The target is FliH, a flagellar assembly protein from Novosphingobium; the sequence shown may cover just one domain. Its binding site combines hydrophobic helical surfaces, scattered charged residues and an exposed strand edge.

Target sequence: MSDLGFKIPTQGMSLFEAMAQPQGFRADARFGALPAPEPEPAPPPPSQEPAAPDPVEQAFTQGFTAGYEQALQEAQAQAQAEAAAREGLELSLTRLNAVLEEELRNRLRETVAALCESAIAPLAIDEDALVRRINAAVGMLSRADDERVIKLHPEDVKLVSPRLAAEWQVEEEAGLERGTIRIETASGGVEDGPATWRIAIAEALQQC

Starting design, an 80-residue minibinder with two helices, a loop and a terminal strand: SSEERHERLMRMIKETIAEIWETLDEIIKVYKRYEKNGSEEDKKEIKRLKKKLFELLEKFEKLVKEAIKNRPFAMKVWKN

This is the structural model for those sequences.
């Protein structure tokens, strides 16, 4: 019950597809009952309408949308897990005369862990927070560490790369959980993200 | 400053965790007394303490959400 940090595989096509397109105006080509096309003297247009967008651009858009949908699905699953954990704690408190003291403490630990996962999960789609955290993490490092490489999940790189300083070297690292910032230098490194947060919170819970 | 606000948030999170455990311990203590005596006052106190516990859990979640937005929350550091 306390393992709330897992990832779900990528889903297919997203709900993003049609709504994001800005609409050009339609000409008022629908004048009522006038059907016959006209206009062209010339060649039948073979008009090949222009081909669909460049396949490379389509693949990129589909990849970005899939990453967003996976992150959203994971956030929704964590919210559902939080709700279930809260309900379980409430039921245990309602049955207090039948519940062992240690079982109640364990359910509270599970509820706190679920709350933490619910707080963490939206971060995977929060571009502004990730940029602020990256800037803060870089600002904590010594200026003498000019050989720094910032490692992020590939989807996080897509999310933030236009906003990072051009002087930063950014590399993709698919093994990192979304929202993880890892900065490596010649002398060592730093990491901050869901995995280190879970450890810190678990330690705080045990100290009580 | 942003750093000072973050340090304050971290202290508040630790304090809230401590209050959560203290409140649970009090619920257990009052429940054991209620089990022996059946007092309506203890029953009302258990209800009040349960409400307090869930309010603290909600506060904890809000504090964590705020703390992770702007600065590294639990940075792991290593040396080569």
């Amino acid at each position: 019950m306390s393992d709330l940090g897992f990832k779900i595989p990528t889903q297919g096509m997203s709900l993003f597809e049609a709504m994001a397109q800005p609409q050009g105006f339609r000409a008022d080509a629908r004048f009522g009952a006038l059907p016959a096309p006209e206009p062209e003297p010339a060649p039948p247009p073979p008009s090949q309408e222009p081909a669909a967008p460049d396949p490379v651009e389509q693949a990129f858009t589909q990849g970005f949308t899939a990453g967003y949908e996976q992150a959203l699905q994971e956030a929704q699953a964590q919210a559902q897990a939080e709700a279930a954990a809260r309900e379980g704690l409430e039921l245990s408190l309602t049955r207090l005369n039948a519940v062992l003291e240690e079982e109640l403490r364990n359910r509270l630990r599970e509820t706190v862990a679920a709350l933490c996962e619910s707080a963490i999960a939206p971060l995977a789609i929060d571009e502004d927070a990730l940029v602020r955290r990256i800037n803060a993490a870089v600002g904590m490092l010594s200026r003498a560490d000019d050989e720094r490489v910032i490692k992020l999940h590939p989807e996080d790189v897509k999310l933030v790369s236009p906003r990072l300083a051009a002087e930063w070297q950014v590399e993709e690292e698919a093994g990192l959980e979304r929202g993880t910032i890892r900065i490596e230098t010649a002398s060592g490194g730093v990491e901050d993200g869901p995995a280190t947060w879970r450890i810190a919170i678990a330690e705080a819970l045990q100290q009580c | 400053s942003s750093e000072e606000r973050h340090e304050r948030l971290m202290r508040m999170i630790k304090e809230t965790i401590a209050e959560i455990w203290e409140t649970l311990d009090e619920i257990i203590k009052v429940y054991k007394r209620y089990e022996k005596n059946g007092s309506e006052e203890d029953k009302k106190e258990i209800k009040r303490l349960k409400k307090k516990l869930f309010e603290l859990l909600e506060k904890f979640e809000k504090l964590v959400k705020e703390a992770i937005k702007n600065r590294p929350f639990a940075m792991k550091v290593w040396k080569n």

All structures and binding outcomes here are computed, not measured. Residues numbered above 80 are the target's; the rest are the binder's unless stated otherwise. The baseline is the best design so far.

## Mutant 1

Does p.Ile17Val + p.Tyr31Gln + p.Phe60Trp damage the interface?

Result: No, predicted binding holds, and the baseline stays. In the first helix, Val17 loses marginal contacts, while Gln31 still touches Leu96 but drops tyrosine's hydrogen bond to its backbone. In the second, the larger Trp60 adds Leu115 to its hydrophobic contacts, possibly compensating.

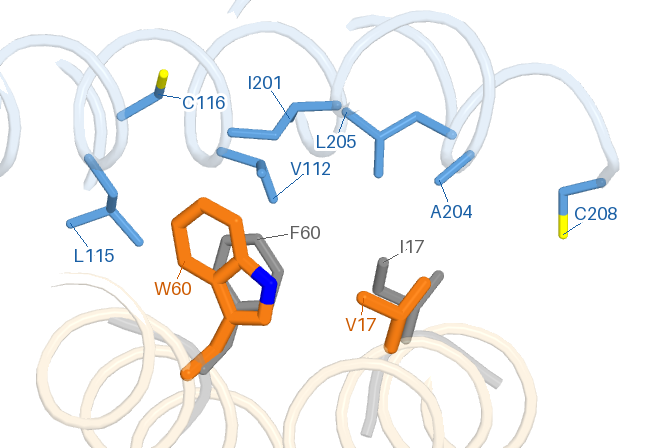
Positions of p.Phe60Trp and p.Ile17Val near target Val112, Leu115 and Leu205, with old side chains gray, new ones orange and target residues blue. These views use one predicted model apiece and draw its polar contacts as dashes; the text goes by what most predictions agree on, which may be fewer bonds.

## Mutant 2

Is p.Trp21Val + p.Lys32Asn + p.Lys69Phe + p.Lys76Gln stronger or weaker than the baseline?

Result: Much weaker, by prediction. Small Val21 gives up tryptophan's packing against Arg105, Leu108 and Arg109, and neutral Asn32 loses the Glu101 salt bridge. These losses may outweigh Phe69 reaching Ala129 and Arg132, and Gln76 reaching Thr196.

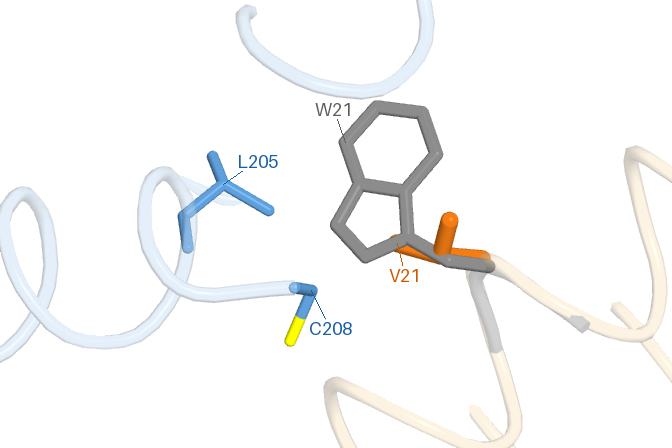
Mutation p.Trp21Val near target Leu205 and Cys208, the old binder overlaid on the new pose.

## Mutant 3

What would you expect p.Trp21Met + p.Lys69Trp + p.Asn70Trp to do to binding?

Result: Probably weaken it. Met21 preserves tryptophan's partners. At the second helix's end, Trp69 settles against Asp128, Ala129 and Arg132, but Trp70 loses asparagine's hydrogen bond to Arg132. Glu61 also releases Leu115 and Ser118, so no single cause stands out.

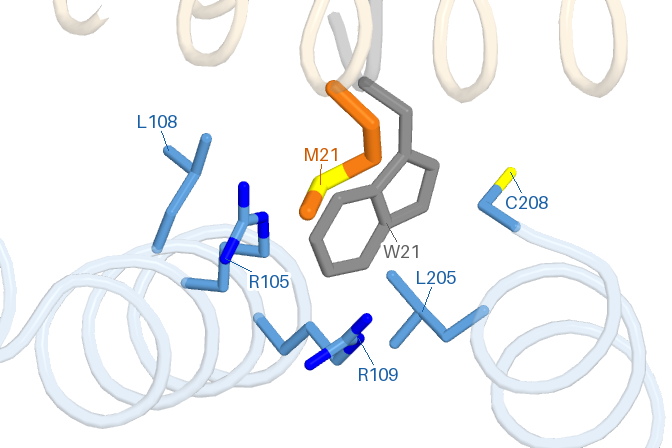
Mutation p.Trp21Met beside target Arg105, Leu108 and Arg109.

## Mutant 4

Does p.Leu24Ala + p.Phe60Tyr + p.Glu61Asn + p.Met75Val cost anything in binding?

Result: Yes, predicted binding falls. Ala24 is too short to replace leucine against Leu104, Arg105 and Leu108. The more polar Tyr60 trades Cys116 and Ile201 for Leu115, and Asn61 loses the Ser118 hydrogen bond. Val75 keeps the loop's contacts and adds Asp192. Thinner helical packing is a plausible cause.

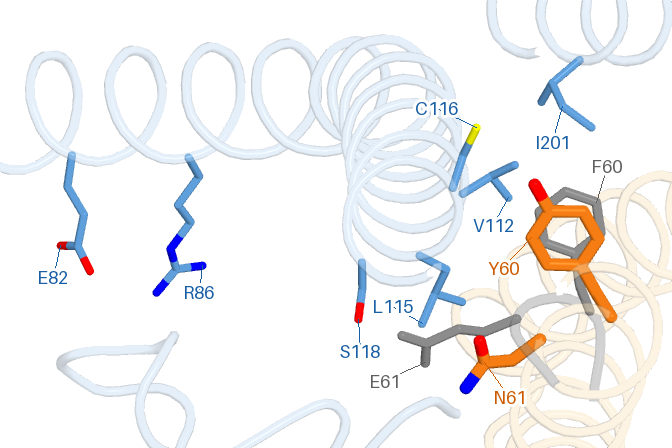
Mutations p.Phe60Tyr and p.Glu61Asn near target Val112, Leu115 and Ser118.

## Mutant 5

Would p.Tyr31Ser + p.Lys50Tyr + p.Met75Ile harm the interface?

Result: Yes, binding likely suffers greatly. Ser31 loses the bond to Leu96, and Glu61 lets go of Leu115 and Ser118. Yet Tyr50 still meets Leu93, and Ile75 keeps Met140 and Val190. The contacts hardly explain so large a drop.

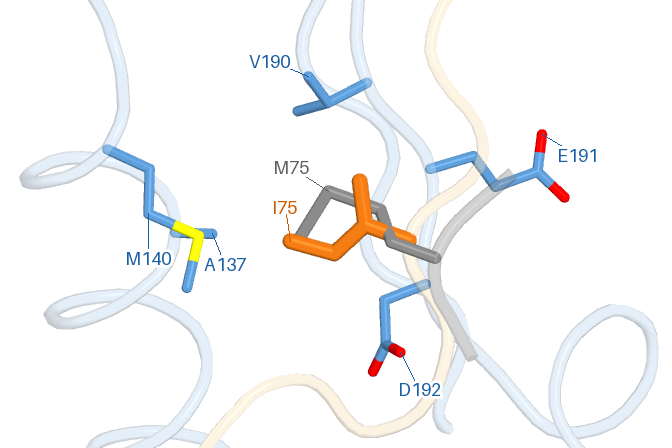
Mutation p.Met75Ile beside target Met140 and Val190.

## Mutant 6

Which better describes p.Ile17Gln + p.Leu57Met + p.Glu61Val + p.Met75Pro: stronger or weaker?

Result: Weaker, as modelled, with a shifted pose. Gln17 gains packing on Leu205, and Met57 exchanges Leu108 for Leu89 and Thr111. Val61 cannot hydrogen-bond to Ser118, while rigid Pro75 loses Val190, perhaps loosening the approach to the target's strand.

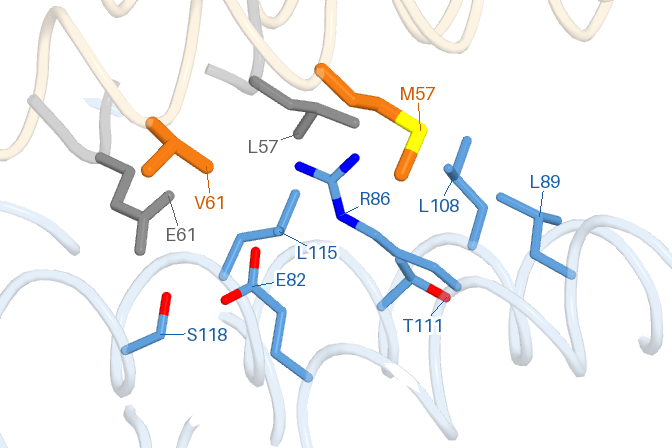
Mutations p.Leu57Met and p.Glu61Val near target Leu89, Leu115 and Ser118.

## Mutant 7

How might p.Ile17Asn + p.Trp21Glu + p.Phe73Leu affect binding?

Result: It probably strengthens it, and this becomes the baseline. Glu21 replaces aromatic packing with salt bridges to Arg105 and Arg109, a good charge match that may drive the gain. Asn17 packs against Leu205. As the pose shifts, the loop's Leu73 leaves Trp197 and Ile201 for Arg133, Ala136 and Ala137, while His6 reaches Trp197 and Lys14 reaches Gln207 and Cys208. No mutation is tested alone.

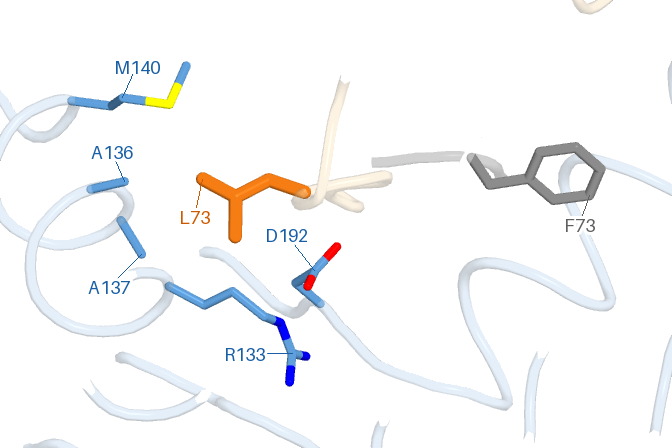
Mutation p.Phe73Leu near target Arg133, Ala136 and Ala137, the old binder overlaid on the new pose.

## Mutant 8

Is there a binding cost to p.Glu61Asp + p.Lys62Arg + p.Lys79Glu?

Result: No, predicted binding holds, leaving the baseline unchanged. Asp61, like glutamate, touches Leu115 and sits near the similarly charged Glu82. Position 62 has no stable partner, and 79 only grazes the target's strand, which may explain why even charge reversal is tolerated there.

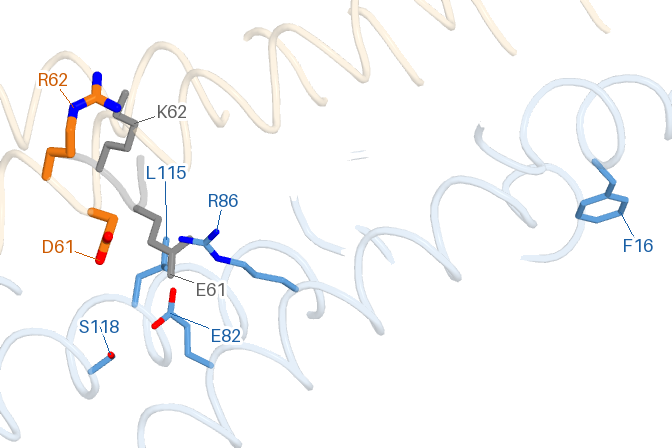
Mutations p.Glu61Asp and p.Lys62Arg, with target Glu82 and Leu115.

## Mutant 9

Does p.Ile27Leu + p.Glu35Arg + p.Lys50Pro + p.Glu58Leu impair the interface?

Result: Yes, binding likely suffers badly. Leu27 keeps Leu93, Arg35 finds no partner, and Leu58 reaches target Met13. Pro50 loses lysine's packing and hydrogen bond with Leu93. Proline may also distort the second helix: the pose shifts and Phe54 leaves Leu89 and Leu93.

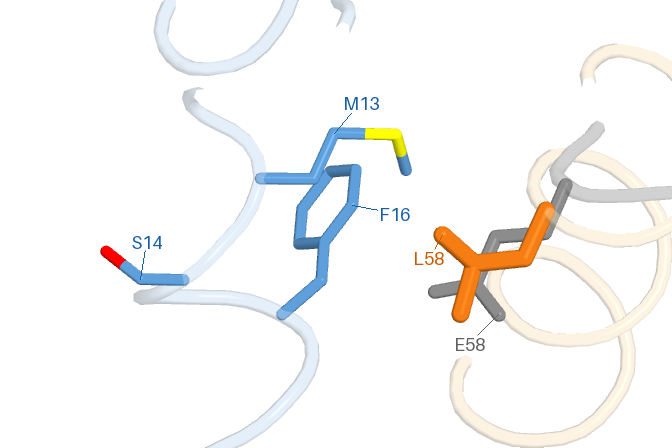
Mutation p.Glu58Leu near target Met13 and Phe16.

## Mutant 10

Is p.Asp25Glu + p.Lys50Thr + p.Leu57Ile + p.Ala74Arg a stronger or weaker binder?

Result: Far weaker, by prediction. Glu25 keeps the Arg105 salt bridge, but Glu21 loses Arg109. Shorter Thr50 only brushes Leu93, and Ile57 loses Thr111. Arg74 forfeits alanine's packing on Thr196 and Trp197 and its backbone bond to Asp192, suggesting little room at this loop position.

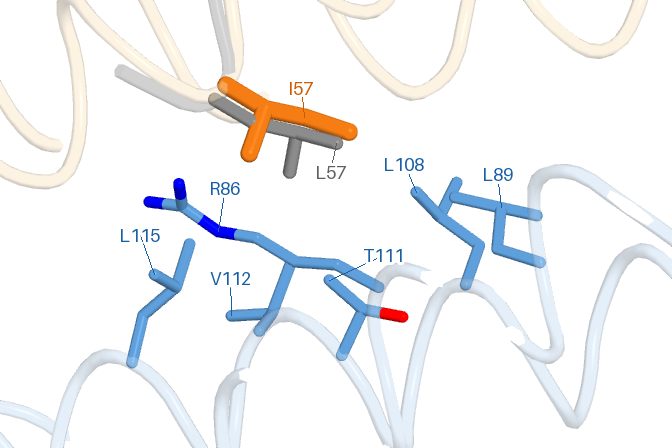
Mutation p.Leu57Ile near target Thr111 and Leu115.

## Mutant 11

What should p.His6Arg + p.Tyr31Ser + p.Lys79Asn do to binding?

Result: Probably weaken it sharply. Arg6 loses Trp197, Ser31 loses the Leu96 hydrogen bond, and Asn79 remains peripheral. Both Ser31 mutants fare poorly, whereas glutamine is tolerated without that bond, so side-chain size may matter more, though serine is never isolated.

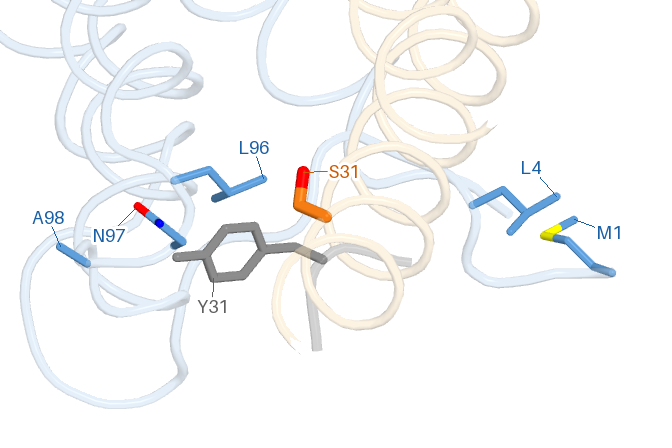
Mutation p.Tyr31Ser beside target Leu96 and Asn97.

## Mutant 12

Does p.Lys14Arg + p.Pro72Phe + p.Asn80Tyr sacrifice any binding?

Result: Yes, some is predicted to be lost. Arg14 trades Gln207 and Cys208 for Ala204, and Phe72 gains Ala136. Terminal Tyr80 keeps its backbone pairing with Ser187 but loses asparagine's bond to Ala186. The added packing apparently fails to repay the lost hydrogen bonds.

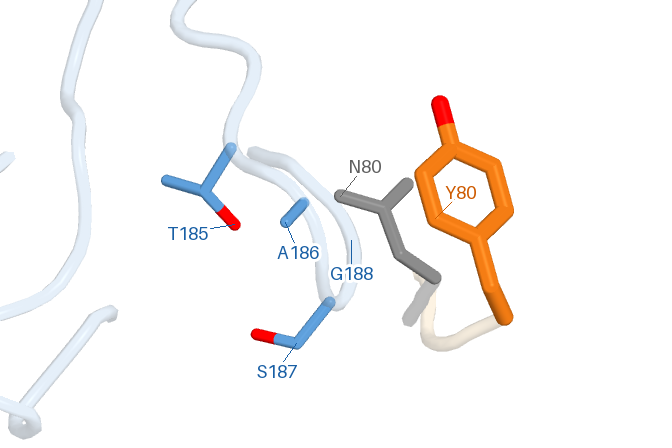
Mutation p.Asn80Tyr beside target Ala186, Ser187 and Gly188.

## Mutant 13

Would p.Tyr31Gln + p.Lys62Glu + p.Lys69Leu + p.Pro72Gly damage the interface?

Result: No, it likely benefits binding and becomes the baseline. Where lysine had no stable contact, Leu69 packs against Leu123 and Asp126, and its backbone bonds to Arg132. Gln31 keeps Leu96 without the hydrogen bond, Glu62 has no partner, and Gly72 only skims the target. The pose shifts: His6 and Lys14 lose contacts, while Asn17 bonds to Ala204's backbone. Leucine's packing and glycine's flexibility may both contribute.

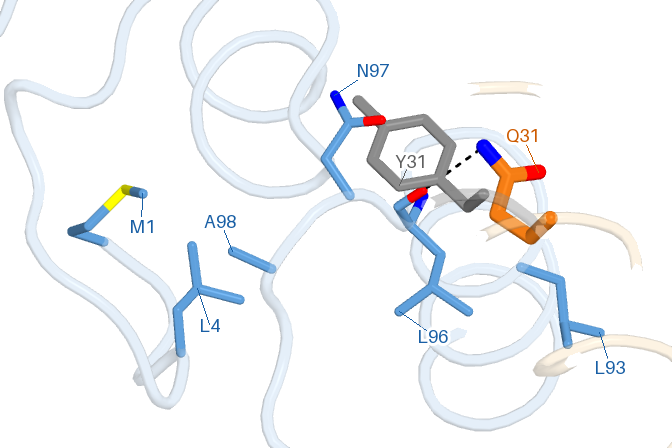
Mutation p.Tyr31Gln near target Leu96 and Asn97.

## Mutant 14

Does p.Ile27Met + p.Phe54His + p.Leu69Asp make a stronger binder or a weaker one?

Result: A much weaker one, as modelled. Met27 adds Leu96, but His54 swaps packing on Leu89, Glu90 and Leu93 for a hydrogen bond to Glu90. Asp69 likewise exchanges packing for an Arg132 salt bridge, and Glu21 loses both its bridges. The new polar contacts seem poor substitutes for hydrophobic cover.

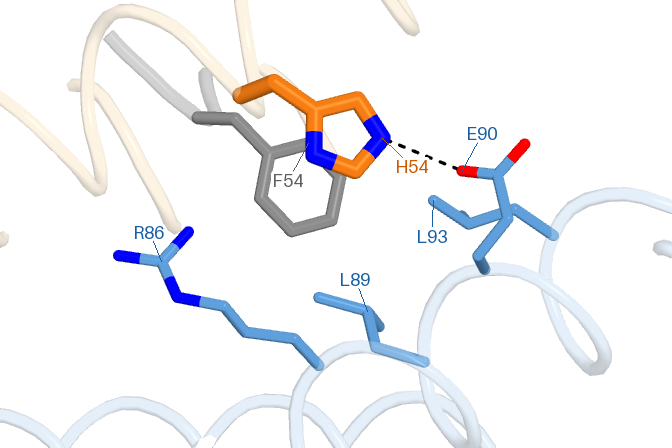
Mutation p.Phe54His near target Leu89, Glu90 and Leu93.

## Mutant 15

What effect would you expect from p.Glu21Leu + p.Leu57Lys + p.Arg71His?

Result: Probably much weaker binding, with a shifted pose. Leu21 cannot form the arginine salt bridges. Lys57 leaves Leu108 and Val112 for the target's Phe60, plausibly because its charge suits that hydrophobic patch poorly. His71 retains Ala136.

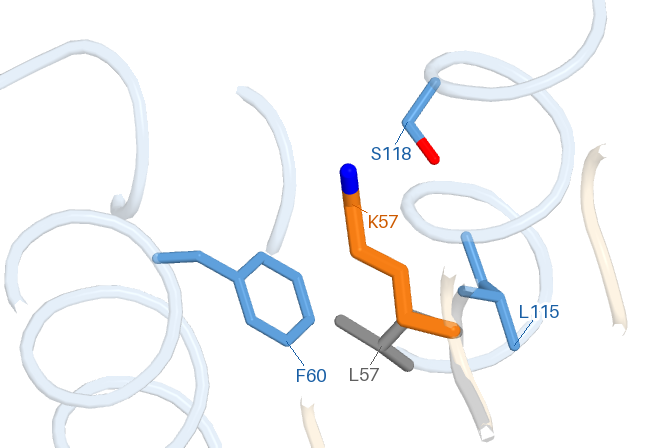
Mutation p.Leu57Lys with target Phe60, Leu115 and Ser118, the old binder overlaid on the new pose.

## What the target wants

The best design is mutant 13, which also carries mutant 7's changes. It is predicted to bind far better than the start, with a confidently modelled interface.

Final sequence: SSEERHERLMRMIKETNAEIEETLDEIIKVQKRYEKNGSEEDKKEIKRLKKKLFELLEKFEELVKEAILNRGLAMKVWKN

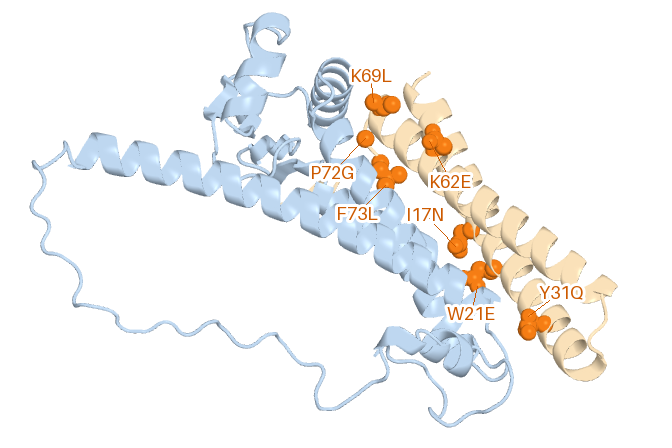
The final complex, target pale blue and binder pale orange, with side chains that differ from the start as orange spheres.

Because mutations come in groups, individual preferences are inferences. The predictions favor hydrophobic side chains at binder positions 20, 24, 54, 57 and 60, covering the target's helices from Leu89 to Cys116, with leucine at 69 against Leu123 and at 73, finally beside Trp197 and Ile201. They favor matched charges along the first helix: Glu21 and Asp25 facing the arginines, and Lys32 facing Glu101. The binder's tail pairs backbones with the target's strand, supported by small Ala74, hydrophobic Met75 and Trp78, and polar Asn80.

Positions 62 and 79 appear tolerant. The predictions disfavor mutants with polar side chains at 54 or 57, small ones at 24 or 31, proline at 50 or 75, or a long charged one at 74.